# Fitting a helical minibinder to a chlamydial RNA-binding protein

Our target is an RNA-binding protein from Chlamydiia, possibly just one domain of it. The site centres on the face of a β-sheet and its surrounding loops, where aromatic side chains lie among lysines and arginines.

Here is the target: MDLCIGSLPKELNHAELKKLVETHAQVLNAKIICQEGVSRGFGFITVSDDDAQLVIHRLHGQMLGENKLCVKKAHSKRNLPRQVYISKKWREKALEKV

And here is our starting binder, with 80 residues: SPRLRRINRMQRKIAEQFNEMFDMLYNKFGDILSDKELDAIEDYLYYLLIYMYMLVEEGQEEKAERETKEIMAKVRRKVQ

The two are predicted to dock like this:
Amino acid sequence: MDLCIGSLPKELNHAELKKLVETHAQVLNAKIICQEGVSRGFGFITVSDDDAQLVIHRLHGQMLGENKLCVKKAHSKRNLPRQVYISKKWREKALEKV
Amino acid sequence: SPRLRRINRMQRKIAEQFNEMFDMLYNKFGDILSDKELDAIEDYLYYLLIYMYMLVEEGQEEKAERETKEIMAKVRRKVQ
Repeated sequence: MDLCIGSLPKELNHAELKKLVETHAQVLNAKIICQEGVSRGFGFITVSDDDAQLVIHRLHGQMLGENKLCVKKAHSKRNLPRQVYISKKWREKALEKV
Repeated sequence: SPRLRRINRMQRKIAEQFNEMFDMLYNKFGDILSDKELDAIEDYLYYLLIYMYMLVEEGQEEKAERETKEIMAKVRRKVQ
């Protein structure tokens, strides 16, 4: 299960994020979203489905320095508006076939 | 519920702006970048959209709108 975690300090790196979560559950994957090498202050964490609610319970609302963490189940691409994603790719693929 | 309907309306408004961003980027760079590079751009924008959805659900709609507006401004500059 993928979790979205926000309100991360900009200086928090991948290894520190993984270590933070690993005190509660095995981390299968961790990613901090950056722009031009600078953290945007959020990321994604993959844990087992069985561990997801424990991780949310332990970390959501917790203070990391002055940052109050936000942790929730991440929306999958399949649950986001498909027309935003599909209509652009579909038009390009259809034109290539002609 | 009224709260859920308000959340859904705000999320759709933000998703429409991300759709506009996708369109602008593909119109400018679709003939220049590889499929792999275009897919990476799409994935990056979807990660941002997932984050905006979480912000709205957590009652941080103003932050979600501000962040979306900042990203849109960056996209507009890149396609000029």

Nothing here is a measurement of binding, since every structure and outcome is a computed prediction. The binder has three helices and begins with helix 2 lying across the site. We compare each trial with the baseline, the best design so far, and every mutation is in the binder.

## Trial 1: Y46L

We begin with Y46L, which is expected to reduce affinity sharply. In the baseline, this helix 2 tyrosine rests against the target's K77, L80 and Y85. With leucine, the binder cannot be placed with confidence, so we have no new contacts to read. Plausibly, a broad ring covers this loop in a way that a smaller, branched side chain cannot.

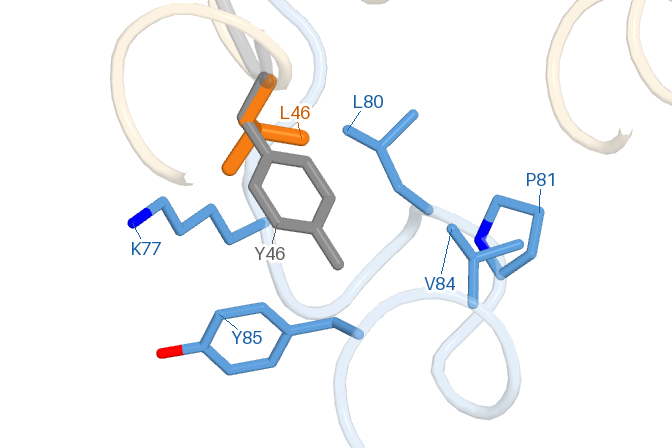
Y46L is laid onto the baseline pose near target K77, L80 and Y85, with the old side chain gray, the new one orange and target residues blue. These views use one predicted model apiece and draw its polar contacts as dashes; the text goes by what most predictions agree on, which may be fewer bonds.

## Trial 2: Y47F

Next door, Y47F is also expected to reduce affinity greatly. The tyrosine lies against target K31, I33 and F44 and hydrogen bonds to K31. Phenylalanine keeps the ring and gives up only the hydroxyl, yet no reliable binding arrangement emerges. We can infer that the hydroxyl matters, probably through its bond to the lysine.

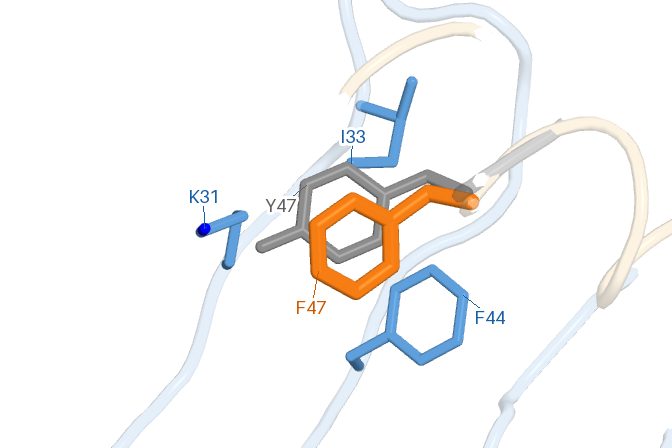
Y47F is overlaid on the baseline pose beside target K31, I33 and F44.

## Trial 3: E57K and K74R

Together, E57K and K74R are expected to bring a large reduction in affinity. Binder E57 makes a salt bridge with target K72 and a hydrogen bond with H75. On helix 3, binder K74 hydrogen bonds to target Q35, close to the like charge of R40. The variant's placement is uncertain. Putting a lysine opposite K72 is a likely culprit, but we cannot separate the mutations.

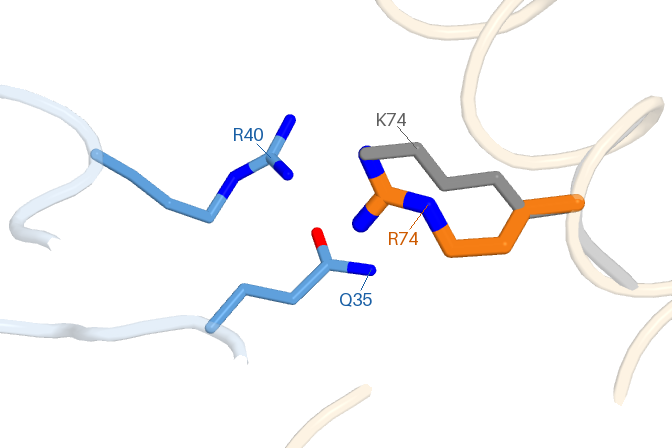
K74R is superimposed on the baseline pose near target Q35 and R40.

## Trial 4: L48E

L48E, in the middle of helix 2, is expected to enhance affinity. The leucine sits against target R40 and F42. Glutamate keeps that packing and adds a salt bridge to R40, which apparently outweighs a lost hydrogen bond from binder Y44 to the backbone of target C34. Notice that a charged residue can still pack through its carbon stem. This variant becomes the baseline.

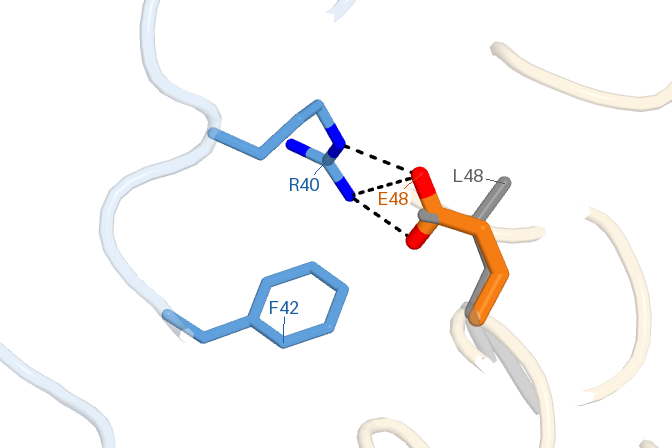
L48E is shown with target R40 and F42.

## Trial 5: E67Y

With E67Y, expected affinity is essentially unchanged. The helix 3 glutamate forms a salt bridge with target R40, whereas tyrosine only grazes it. Elsewhere, binder Y26 gains packing and a backbone hydrogen bond with target A94, and binder E42 bonds to target S87. These gains may compensate, or E48 may be partner enough for R40. We keep E67.

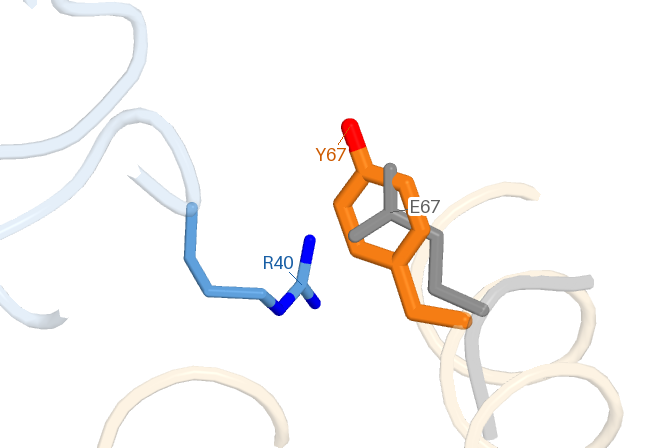
E67Y appears beside target R40.

## Trial 6: L49F

A reduction in affinity is expected from L49F. The helix 2 leucine hardly reaches target L80, while phenylalanine packs against both L80 and V84. That looks like progress, so the contacts do not explain the result. Leucine stays.

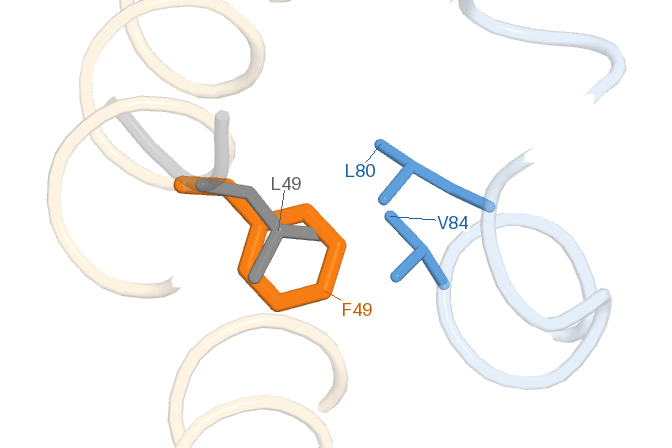
L49F is drawn with target L80 and V84.

## Trial 7: D31N and K74H

The pairing of D31N and K74H is expected to enhance affinity. On helix 1, asparagine gives up the aspartate's salt bridge to target K97 and finds no lasting partner. On helix 3, histidine trades the lysine's contact with target Q35 for a hydrogen bond to E36. Removing a positive charge near R40 could help, though neither mutation is tested alone. Both join L48E in the baseline.

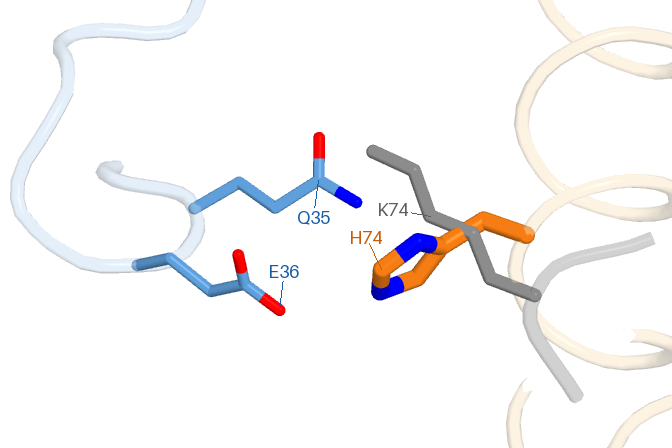
K74H is shown alongside target Q35 and E36.

## Trial 8: Y53L

Y53L is expected to enhance affinity as well. The helix 2 tyrosine lies against target H75 and L80. Leucine keeps H75 and meets P81 and V84 instead of L80. Meanwhile, N8 and Q11 on helix 1 gain hydrogen bonds to target Q83.

There are costs: binder Y46 leaves target L80, binder I50 leaves A74, and binder H74 loses its bond to E36. Still, the smaller side chain seems to let the target's loop settle against helix 1. We carry Y53L forward.

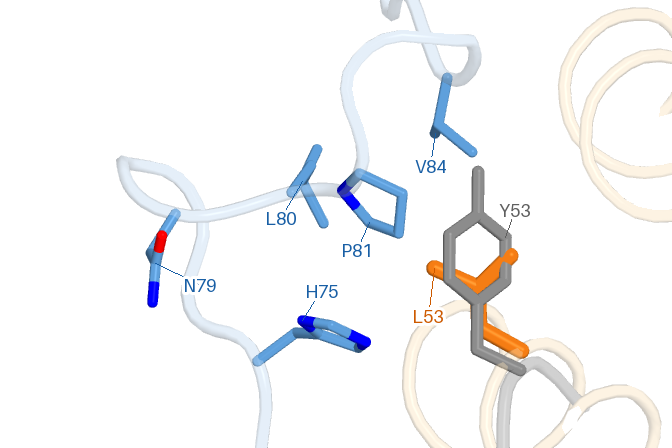
Y53L is seen among target H75, L80, P81 and V84.

## Trial 9: N8R and E48W

Combining N8R with E48W is expected to reduce affinity substantially. Arginine scarcely meets target Q83, where asparagine packs and hydrogen bonds. Tryptophan still lies against target R40 and F42 but cannot make the salt bridge. Some packing appears elsewhere, while binder Y47 loses its bond to target K31, along with other polar links. Either mutation could be responsible, although the loss at position 48 fits what we saw in trial 4.

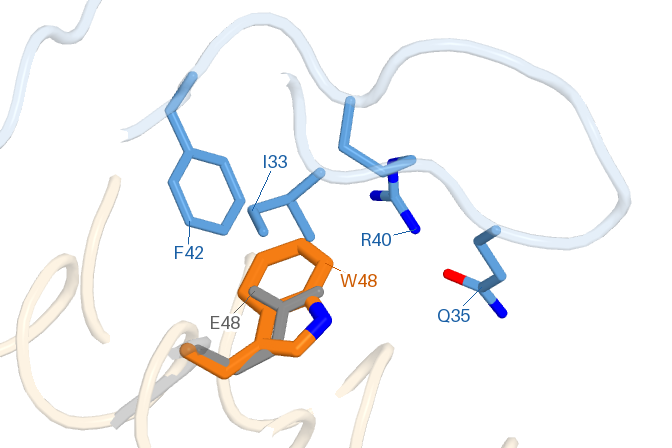
E48W is pictured with target I33, Q35, R40 and F42.

## Trial 10: F22Y

For F22Y, we expect reduced affinity. This helix 1 phenylalanine packs against target I86 and W90, and tyrosine retains only W90. New packing forms nearby, but binder Y26 leaves W90, and binder D39 and E42 lose their salt bridges to target R91. The added hydroxyl probably sits poorly in this hydrophobic patch and unsettles its neighbours.

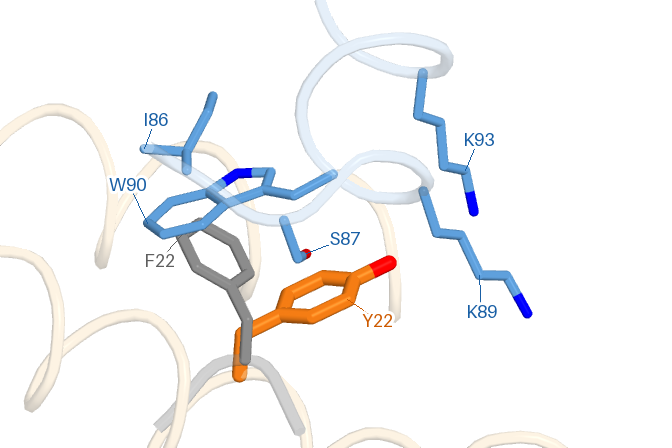
F22Y is shown near target I86 and W90.

## Trial 11: Y46I

Y46I is expected to reduce affinity by a wide margin. In the current baseline, the tyrosine contacts target K77 and I86, and isoleucine reaches both too. Farther away, however, binder N8 and Q11 let go of target Q83, despite some new contacts elsewhere. As with leucine, a branched hydrocarbon seems a poor substitute for the ring, which may help position the whole loop.

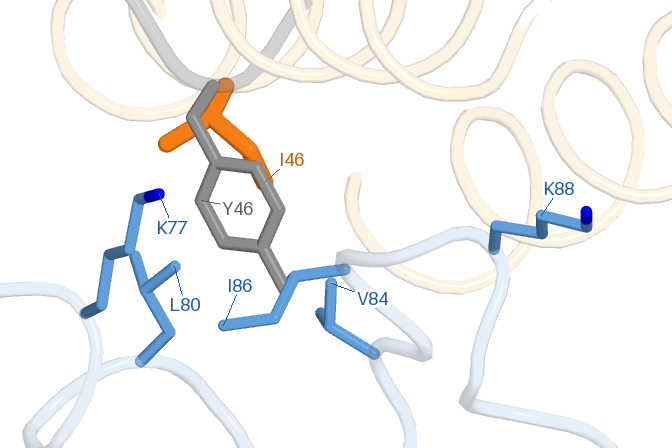
Y46I is drawn among target K77, L80, V84 and I86.

## Trial 12: A15I

A steep reduction in affinity is expected with A15I. The helix 1 alanine rests on target V84. Isoleucine meets P81 instead, and the binder shifts on the target. Binder Y46 picks up contacts with target L80 and the backbone of K77, but N8 and Q11 lose their hold on Q83. The likely reading is that this spot has room only for something small.

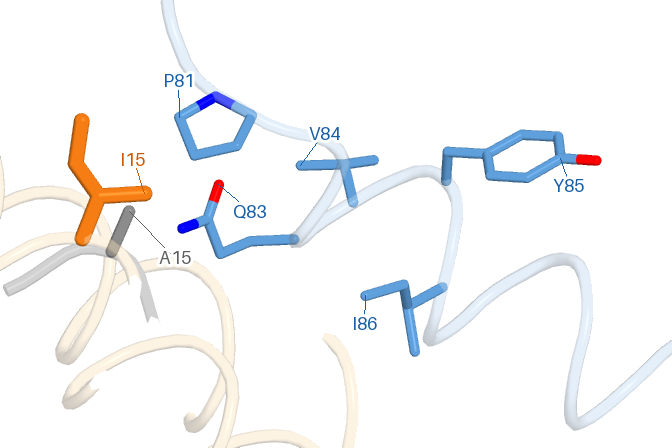
A15I appears with target P81, Q83 and V84.

## Trial 13: Y26F and Y46L

Y26F and Y46L together are expected to reduce affinity severely. The helix 1 ring at position 26 stays on target W90 but swaps K93 for R91. Leucine at 46 keeps target K77 and loses I86, as does binder L49, and hydrogen bonds to target Q83 and Q35 disappear. Given trial 1, Y46L could account for the damage, so we learn little about Y26F.

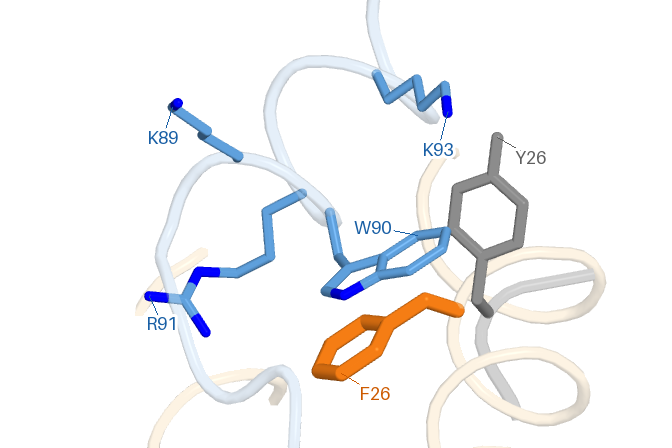
Y26F is shown beside target W90, R91 and K93.

## Trial 14: N31L

N31L leaves expected affinity about where it is. The binder's asparagine only brushes target K97, while leucine packs against it. That contact at the edge of the interface apparently adds little, and the baseline keeps N31.

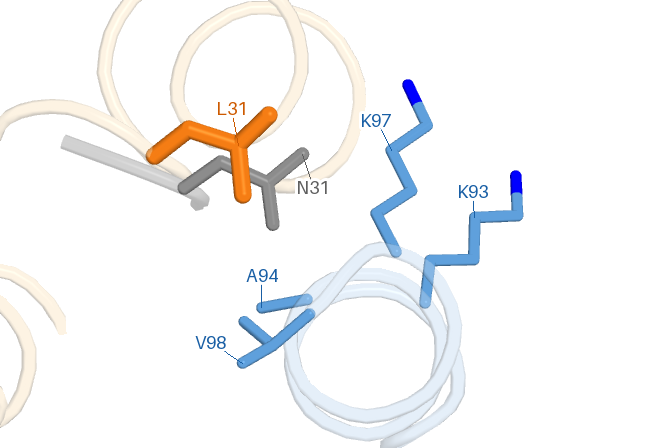
N31L is pictured near target K93, A94 and K97.

## Trial 15: E42D and Y46L

From E42D with Y46L, we expect greatly reduced affinity. On helix 2, binder E42 forms salt bridges with target K77 and R91 and packs against W90. Aspartate, one carbon shorter, keeps only the packing. Leucine at 46 again loses target I86, and binder F22 loses it too. The glutamate's reach looks useful, but with Y46L present we cannot assign it a share.

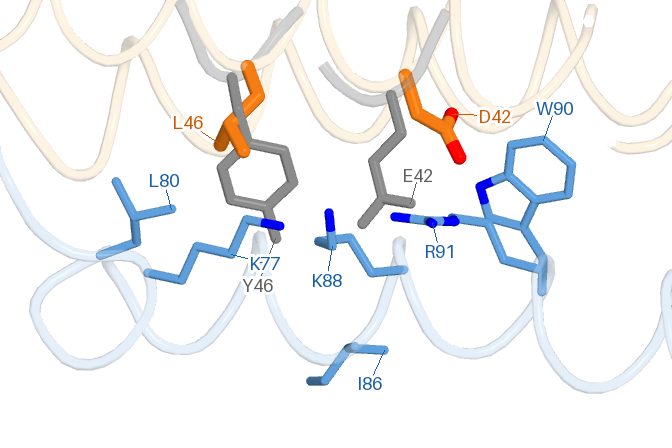
E42D and Y46L are drawn with target K77, I86, W90 and R91.

## Trial 16: M54R and E67D

The combination of M54R and E67D is expected to reduce affinity drastically. Binder M54, on helix 2, nestles against target C4, C70 and K72, while E67 pairs with R40. The variant has no dependable placement. Since position 67 tolerates losing its salt bridge in trial 5, suspicion falls on the arginine, which would bring a positive charge to a largely nonpolar patch beside a lysine. That remains an inference.

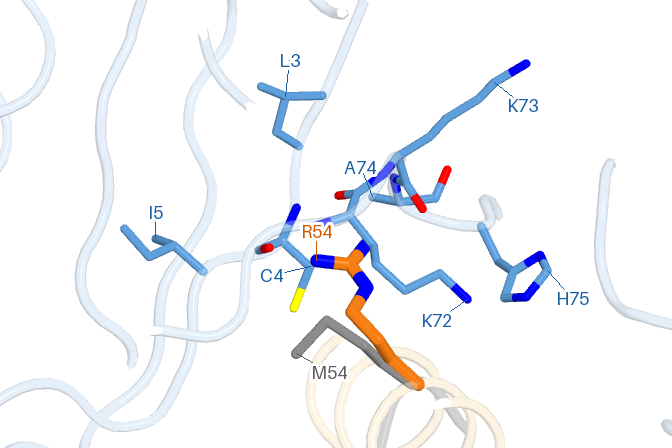
M54R is laid over the baseline pose near target C4, K72 and H75.

## Trial 17: E42R and E57D

E42R with E57D is expected to cause a major reduction in affinity. Arginine keeps the packing on target W90 but loses the salt bridges to K77 and R91, whose charge it now shares. Aspartate at 57 still hydrogen bonds to target H75 and touches K72, but without a salt bridge. Binder N8 and Q11 also release target Q83. Both mutations remove favourable charge pairing, and either could drive the loss.

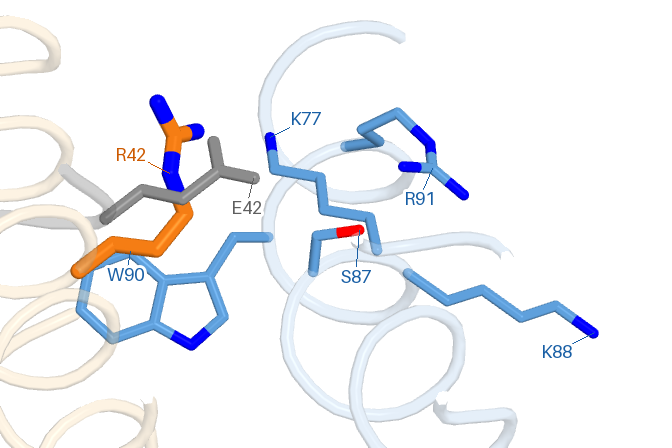
E42R is shown among target K77, W90 and R91.

## What this target wants from a binder

The best design is the one from trial 8, carrying D31N, L48E, Y53L and K74H. Its modelled interface is confident, and its expected affinity is greatly enhanced over the start.

Here is its sequence: SPRLRRINRMQRKIAEQFNEMFDMLYNKFGNILSDKELDAIEDYLYYELIYMLMLVEEGQEEKAERETKEIMAHVRRKVQ

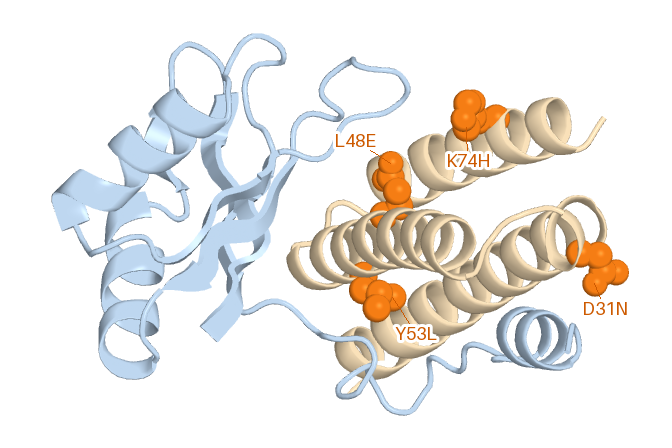
The final complex has the target in pale blue, the binder in pale orange and the side chains that differ from the start as orange spheres.

The predictions favor an interface carried by helix 2. They want tyrosine at binder position 46, against target K77 and I86, and at 47, where the hydroxyl meets target K31. They prefer glutamate at 48, opposite target R40, and leucine over an aromatic ring at both 49 and 53. They also support keeping M54 against the target's cysteines, E42 facing K77 and R91, and E57 facing K72, though that evidence comes only from paired mutations.

On helix 1, the predictions favor a small alanine at 15 against target V84 and phenylalanine at 22 against I86 and W90. The hydrogen bonds from binder N8 and Q11 to target Q83 appear worth preserving. Binder positions 31 and 67 look more forgiving.

What they discourage is replacing Y46 with a branched side chain, removing the hydroxyl at 47, adding one at 22, or crowding the loop around target V84. Probably, too, we should avoid shortening the key glutamates or pointing new positive charges at this already basic surface.